Interviewer: The target is the GlcG protein from Pseudomonadota, with this sequence: MITKQALTADDVKKILAAAEDHALKNQWPVTIAVVDDGGHLLGLLRLDGAAPVSAHIAPAKAQTAAMGRRESRVYEESINNGRYAFLSVPGIQGLLEGGVPIVADGQVVGAVGVSGVKASEDAETARAGIAALGL

The starting minibinder reads: SLYAKYGYSEDMMHIMAQKLNAQLNHYARLAKDAGDRELFDKIIDFFTKELRELIGGLDPESELYQDLQARFDKAVARLQ

Here is the predicted structure of the unmutated complex.
């Protein structure tokens, strides 16, 4: 068996707070989701004004990034270049930019997913949350 | 934005467009592999109308409209 790092509840709170601060400063009404390395939801914050569907899309983007060990944008780019088979991969449905993996000591320990504004702004907000961990 | 006013999101529009383009590719390839050019053209026309239904409520000058149209056009070009 091997040892791996896992996000704590305190880590999740720091991520959500920093991502929220970034989104509020930019007036971006988003949902922010944090998942573990298996894509299991650890925390979610839907900001006022974020469309209800963003509360489903944000965790899906996070799941894609954690389980795929890549930014979710990579899958979006592949699909737009004709690799539609990614739409059929079990358990990966957030195939749009806005999911960013959390990497600690070269290992993906989870991900942040954001939905509600432009895809690049969603990803920017996810990165702002991750930065709070000081990795 | 227009989709924020009606409860839609840009991500929701992109998800629907991805599925539309995948279905276009699937059915158009079947017609092409069968050598049925009349069916192939009808399939292209059908999905062109489906895209219009999806994005027709968006401002044609918006980045979202233009991006979704461009992705569809690329998907069609790949089938030609």
């Amino acid at each position: 068996m091997i040892t791996k790092q896992a996000l704590t509840a305190d880590d999740v709170k720091k991520i959500l707070a920093a991502a929220e601060d970034h989104a509020l400063k930019n007036q971006w009404p988003v949902t922010i989701a944090v998942v573990d390395d298996g894509g299991h939801l650890l925390g979610l914050l839907r900001l006022d004004g974020a469309a209800p569907v963003s509360a489903h899309i944000a965790p899906a983007k996070a799941q894609t990034a954690a389980m795929g060990r890549r930014e979710s944008r990579v899958y979006e780019e592949s699909i737009n270049n004709g690799r539609y088979a990614f739409l059929s991969v079990p358990g990966i449905q957030g195939l749009l930019e806005g999911g960013v993996p959390i990497v600690a000591d070269g290992q993906v320990v989870g991900a942040v997913g954001v939905s509600g504004v432009k895809a690049s702004e969603d990803a920017e907000t996810a990165r702002a949350g991750i930065a709070a961990l000081g990795l | 934005s227009l989709y924020a006013k009606y409860g839609y999101s840009e991500d929701m529009m992109h998800i629907m467009a991805q599925k539309l383009n995948a279905q276009l590719n699937h059915y158009a390839r079947l017609a092409k592999d069968a050598g049925d050019r009349e069916l192939f053209d009808k399939i292209i026309d059908f999905f062109t109308k489906e895209l219009r239904e999806l994005i027709g409520g968006l401002d044609p000058e918006s980045e979202l409209y233009q991006d979704l149209q461009a992705r569809f056009d690329k998907a069609v070009a790949r089938l030609q």

Designer: Every structure here is computed rather than measured, as is every gain, loss or lack of change.

Interviewer: Binder Ala75, in helix 4, only grazes target Tyr84. What does Ala75Phe do?

Designer: It ranks far lower than the parent, our starting design. The ring rests against Tyr84, but binder Lys74 loses its hydrogen bond to target Asn81. The added bulk may shift the helix.

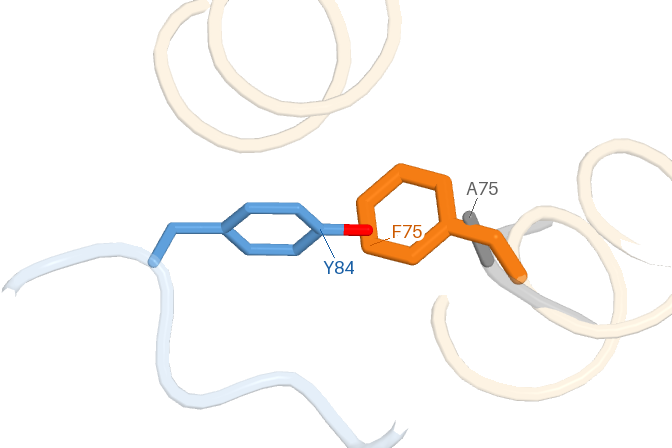
Ala75Phe beside target Tyr84, with the old side chain gray, the new one orange and target residues blue. These views use one predicted model apiece and draw its polar contacts as dashes; the text goes by what most predictions agree on, which may be fewer bonds.

Interviewer: And Tyr3Phe, in helix 1, where the tyrosine makes no consistent contact with the target?

Designer: Predicted binding is essentially unchanged. Phenylalanine makes no lasting contact either, so the hydroxyl probably matters little to the interface.

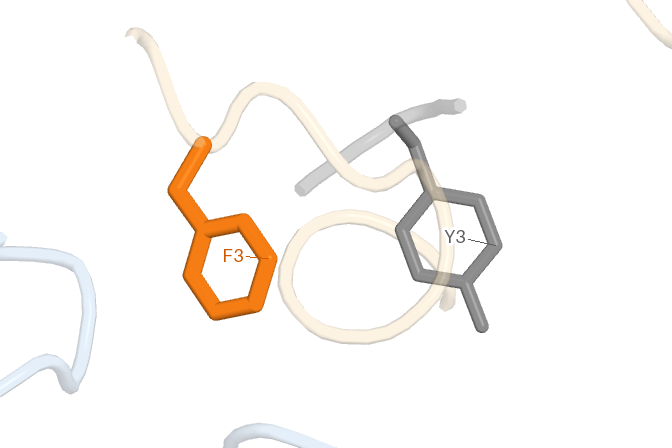
Tyr3Phe, with the parent laid onto the new pose and no target residue near enough to draw.

Interviewer: Asp11, in binder helix 2, lies against target Ile57 and Leu96, forms a salt bridge with Lys61 and hydrogen-bonds to Ser115, near the like-charged Asp122. How does Asp11Tyr fare?

Designer: It scores far below the parent, and the binder cannot be placed reliably. Tyrosine removes the charge that pairs with Lys61 and is probably too bulky here.

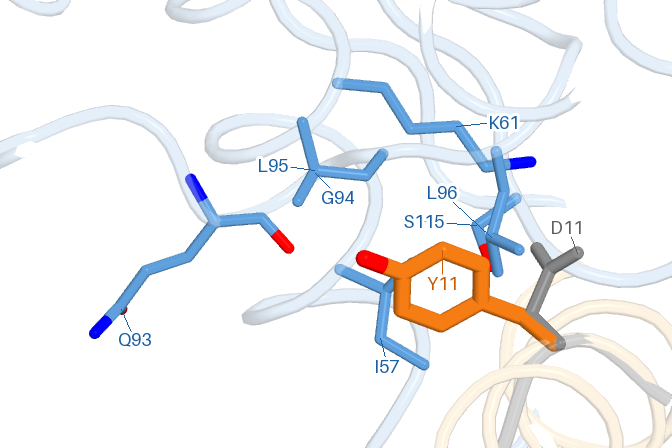
Asp11Tyr laid onto the parent's pose, near target Ile57, Lys61, Leu96 and Ser115.

Interviewer: In helix 4, Arg71 forms a salt bridge with target Glu76 and leans on Asn80. What about Arg71Tyr?

Designer: The candidate ranks about level with the parent. Tyrosine keeps the Asn80 contact without the salt bridge, suggesting that this charge pair is dispensable.

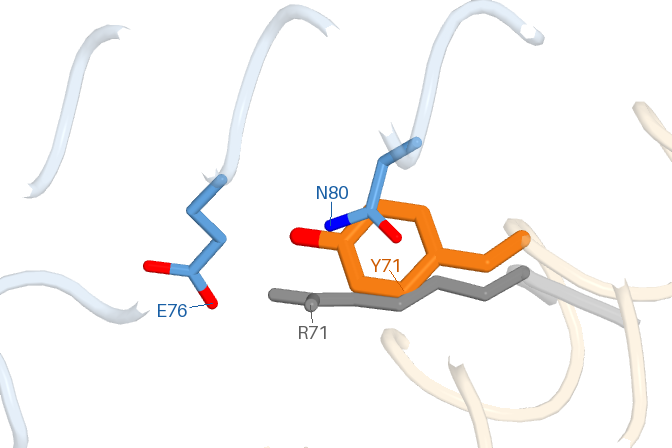
Arg71Tyr with target Glu76 and Asn80.

Interviewer: Gln18, in helix 2, touches target Ile79 and hydrogen-bonds to the backbone of Leu95. What happens with Gln18Tyr?

Designer: Predicted binding is reduced. The ring meets target Ile79, Leu87 and Leu95, but the backbone bond goes, and binder His14 loses contact with target Leu96. The extra nonpolar contact apparently fails to repay those losses.

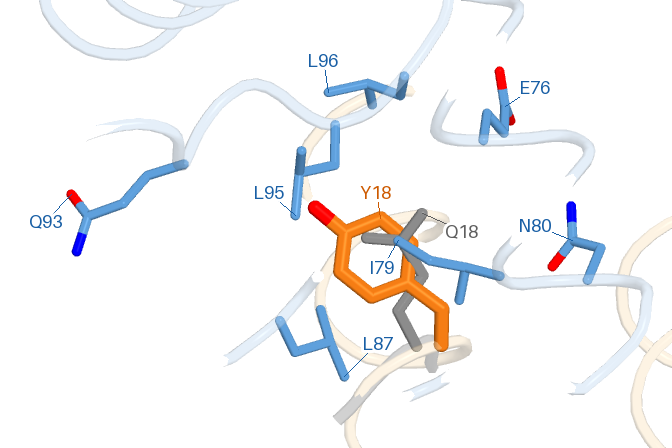
Gln18Tyr among target Ile79, Leu87, Leu95 and Leu96.

Interviewer: Glu63, in helix 4, makes a salt bridge to target Lys118. How does Glu63Tyr compare?

Designer: It scores about the same as the parent. Tyrosine lies against Lys118, while binder Arg78 loses its hydrogen bond to the backbone of target Asn81. The new packing may offset the lost polar contacts.

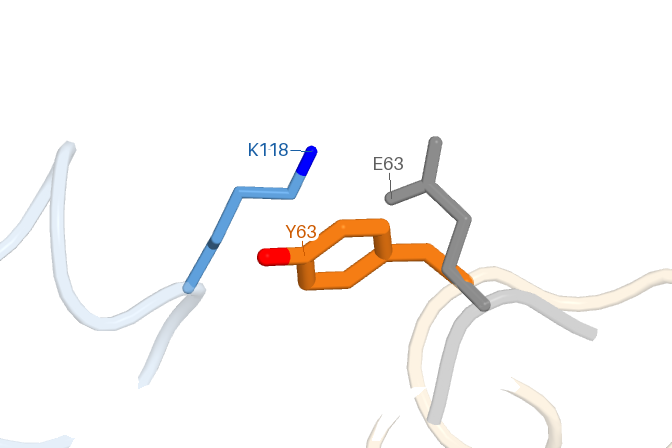
Glu63Tyr beside target Lys118.

Interviewer: Arg78, on the same helix, hydrogen-bonds to target Tyr84 and the backbones of Asn80 and Asn81, and rests on Asn81 and Gly82. What does Arg78Gln do?

Designer: It roughly ties with the parent. Glutamine retains only the bond to the Asn81 backbone, so arginine's wider network seems to add little.

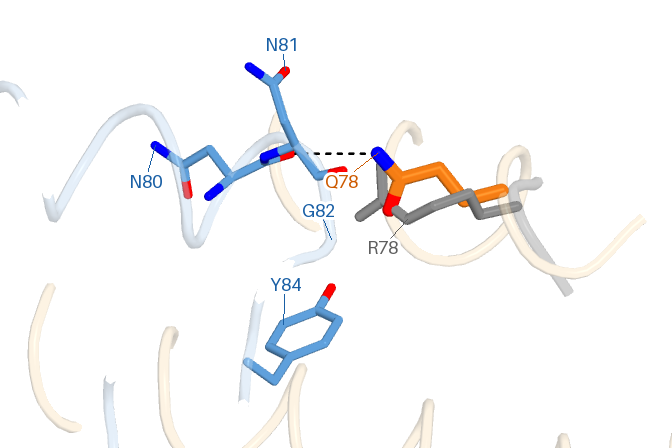
Arg78Gln with target Asn80, Asn81, Gly82 and Tyr84.

Interviewer: And Ala22Ile, where the helix 2 alanine sits against target Tyr84?

Designer: It underperforms by a wide margin in silico, with no trustworthy placement on the target. A methyl group fits against that ring, whereas a larger, branched side chain probably crowds it.

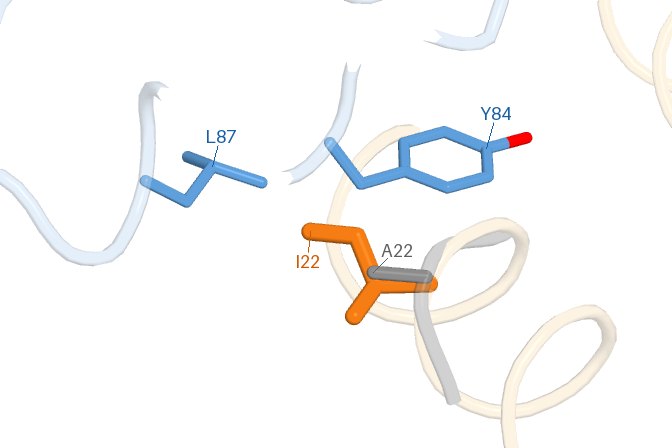
Ala22Ile with target Tyr84 and Leu87.

Interviewer: Glu10, also in helix 2, touches target Lys118. What comes of Glu10Tyr?

Designer: It ranks higher than the starting design and becomes the parent. Tyrosine lies against both Val117 and Lys118 of the target. A ring can cover valine and the hydrocarbon stretch of lysine, which may help, though the contacts alone don't establish the cause.

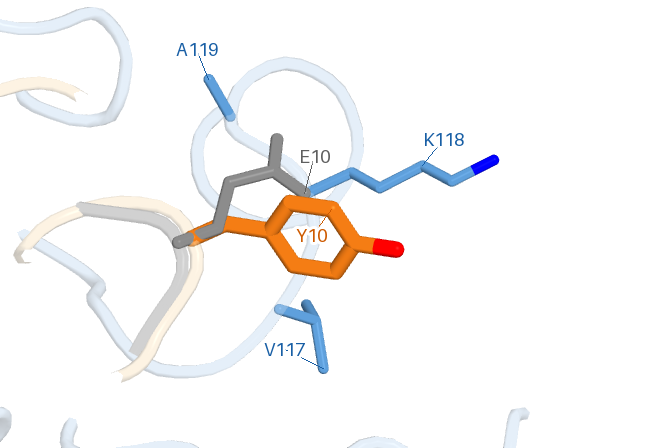
Glu10Tyr with target Val117, Lys118 and Ala119.

Interviewer: On this parent, Asp11 still pairs with target Lys61, bonds to Ser115 and touches Ile57 and Leu96. What about Asp11Trp?

Designer: Predicted binding is sharply reduced, and the binder's position becomes uncertain. As with tyrosine, a large neutral ring seems a poor substitute for a small carboxylate, even though it removes the like charge near target Asp122.

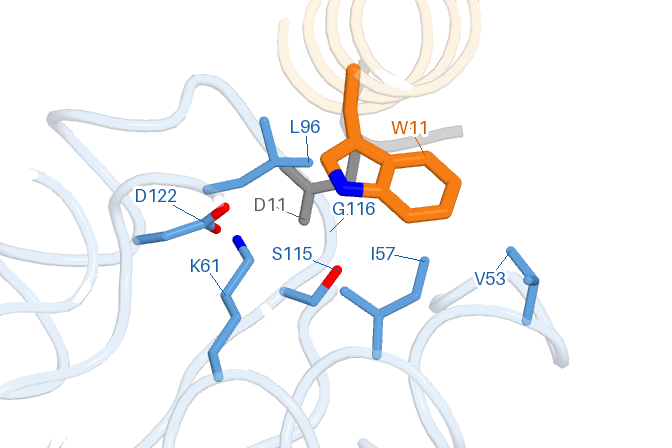
Asp11Trp among target Ile57, Lys61, Leu96, Ser115 and Asp122.

Interviewer: Binder Tyr10 rests on target Val117 and Lys118. How does Tyr10Leu do?

Designer: It is inferior to the parent by the score. Leucine touches the same residues, so simply putting a hydrophobic group there appears insufficient.

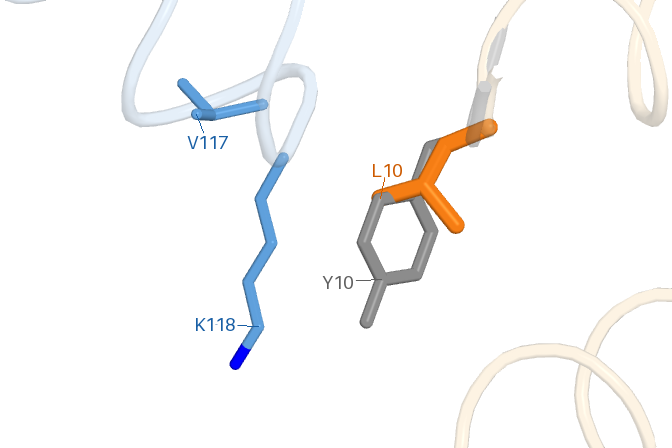
Tyr10Leu beside target Val117 and Lys118.

Interviewer: And Tyr10Asp, replacing that same ring on Val117 and Lys118 with a short acid?

Designer: It ranks about even with the parent, although aspartate scarcely reaches either residue. Attraction to the lysine might compensate, but glutamate carries the same charge and ranks below tyrosine, so the contacts don't explain this. Tyr10 stays.

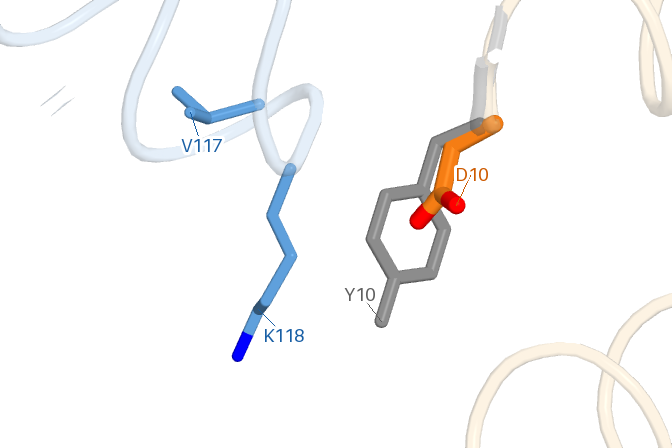
Tyr10Asp beside target Val117 and Lys118.

Interviewer: Asn25, in helix 2, lies against target Tyr84. What does Asn25Leu change?

Designer: Predicted binding holds about steady. Leucine also meets Tyr84, suggesting that the contact doesn't need asparagine's polar amide. The mutation isn't carried forward.

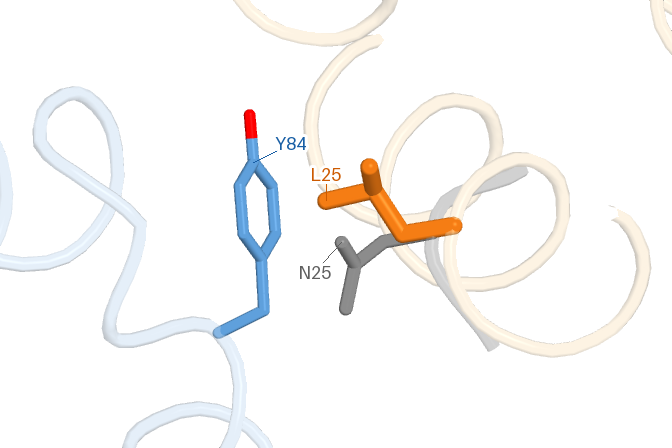
Asn25Leu beside target Tyr84.

Interviewer: His14, on that helix too, contacts target Leu96. How does His14Ile fare?

Designer: It outperforms the parent in silico, so the parent now carries Glu10Tyr/His14Ile. Isoleucine touches the same Leu96, and its aliphatic side chain probably matches leucine better than the polar imidazole does.

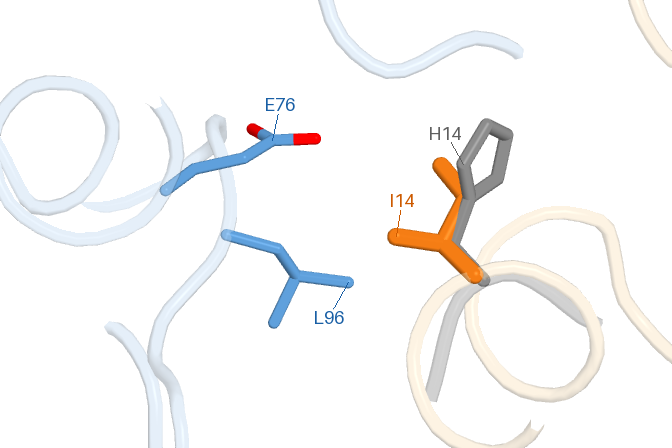
His14Ile with target Glu76 and Leu96.

Interviewer: With that parent, what about Asn25His, where asparagine still touches target Tyr84?

Designer: The candidate scores on a par with the parent. Histidine keeps the Tyr84 contact, and its ring seems to offer no advantage.

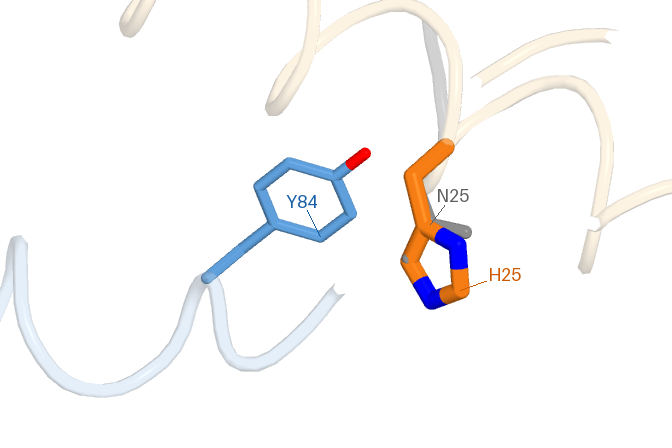
Asn25His beside target Tyr84.

Interviewer: And Asn25Trp, at the same contact with Tyr84?

Designer: The ranking is again about unchanged, and Asn25 stays. Tryptophan lies on Tyr84, while binder Arg78 loses its bond to the backbone of target Asn80. Position 25 appears to accept varied sizes and polarities without rewarding them.

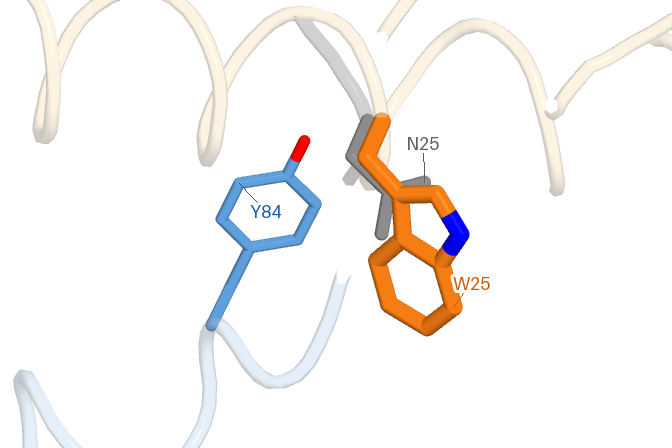
Asn25Trp beside target Tyr84.

Interviewer: Which design ranks highest overall?

Designer: Glu10Tyr/His14Ile, which scores above the start and has a confidently predicted interface. Its sequence is: SLYAKYGYSYDMMIIMAQKLNAQLNHYARLAKDAGDRELFDKIIDFFTKELRELIGGLDPESELYQDLQARFDKAVARLQ

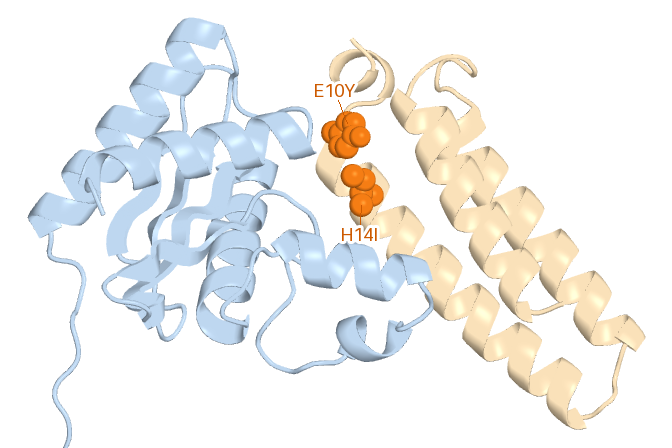
The whole final complex, with the target pale blue, the binder pale orange and the Glu10Tyr/His14Ile side chains as orange spheres.

Interviewer: What does this target want from a binder?

Designer: The predictions favor an interface carried mainly by binder helix 2. Its polar anchors appear to be Asp11, a small acid facing target Lys61 and Ser115, and Gln18, whose amide reaches the backbone of target Leu95. Around them they favor nonpolar packing, notably Ile14 on target Leu96. In the final model, binder Ile15 also meets target Ile57 and Leu96, and binder Met12 meets target Val53, though neither position is varied.

At binder position 10, tyrosine is preferred to glutamate or leucine. Aspartate does about as well, however, and the final model keeps only tyrosine's contact with target Lys118, so a ring may not be essential.

Near target Tyr84, the predictions favor keeping binder Ala22 and Ala75 small, while position 25 is tolerant. Binder Glu63, Arg71 and Arg78 each accept a single replacement despite their polar contacts. The changes to avoid are added bulk at 22 or 75 and aromatic rings in place of Asp11 or Gln18.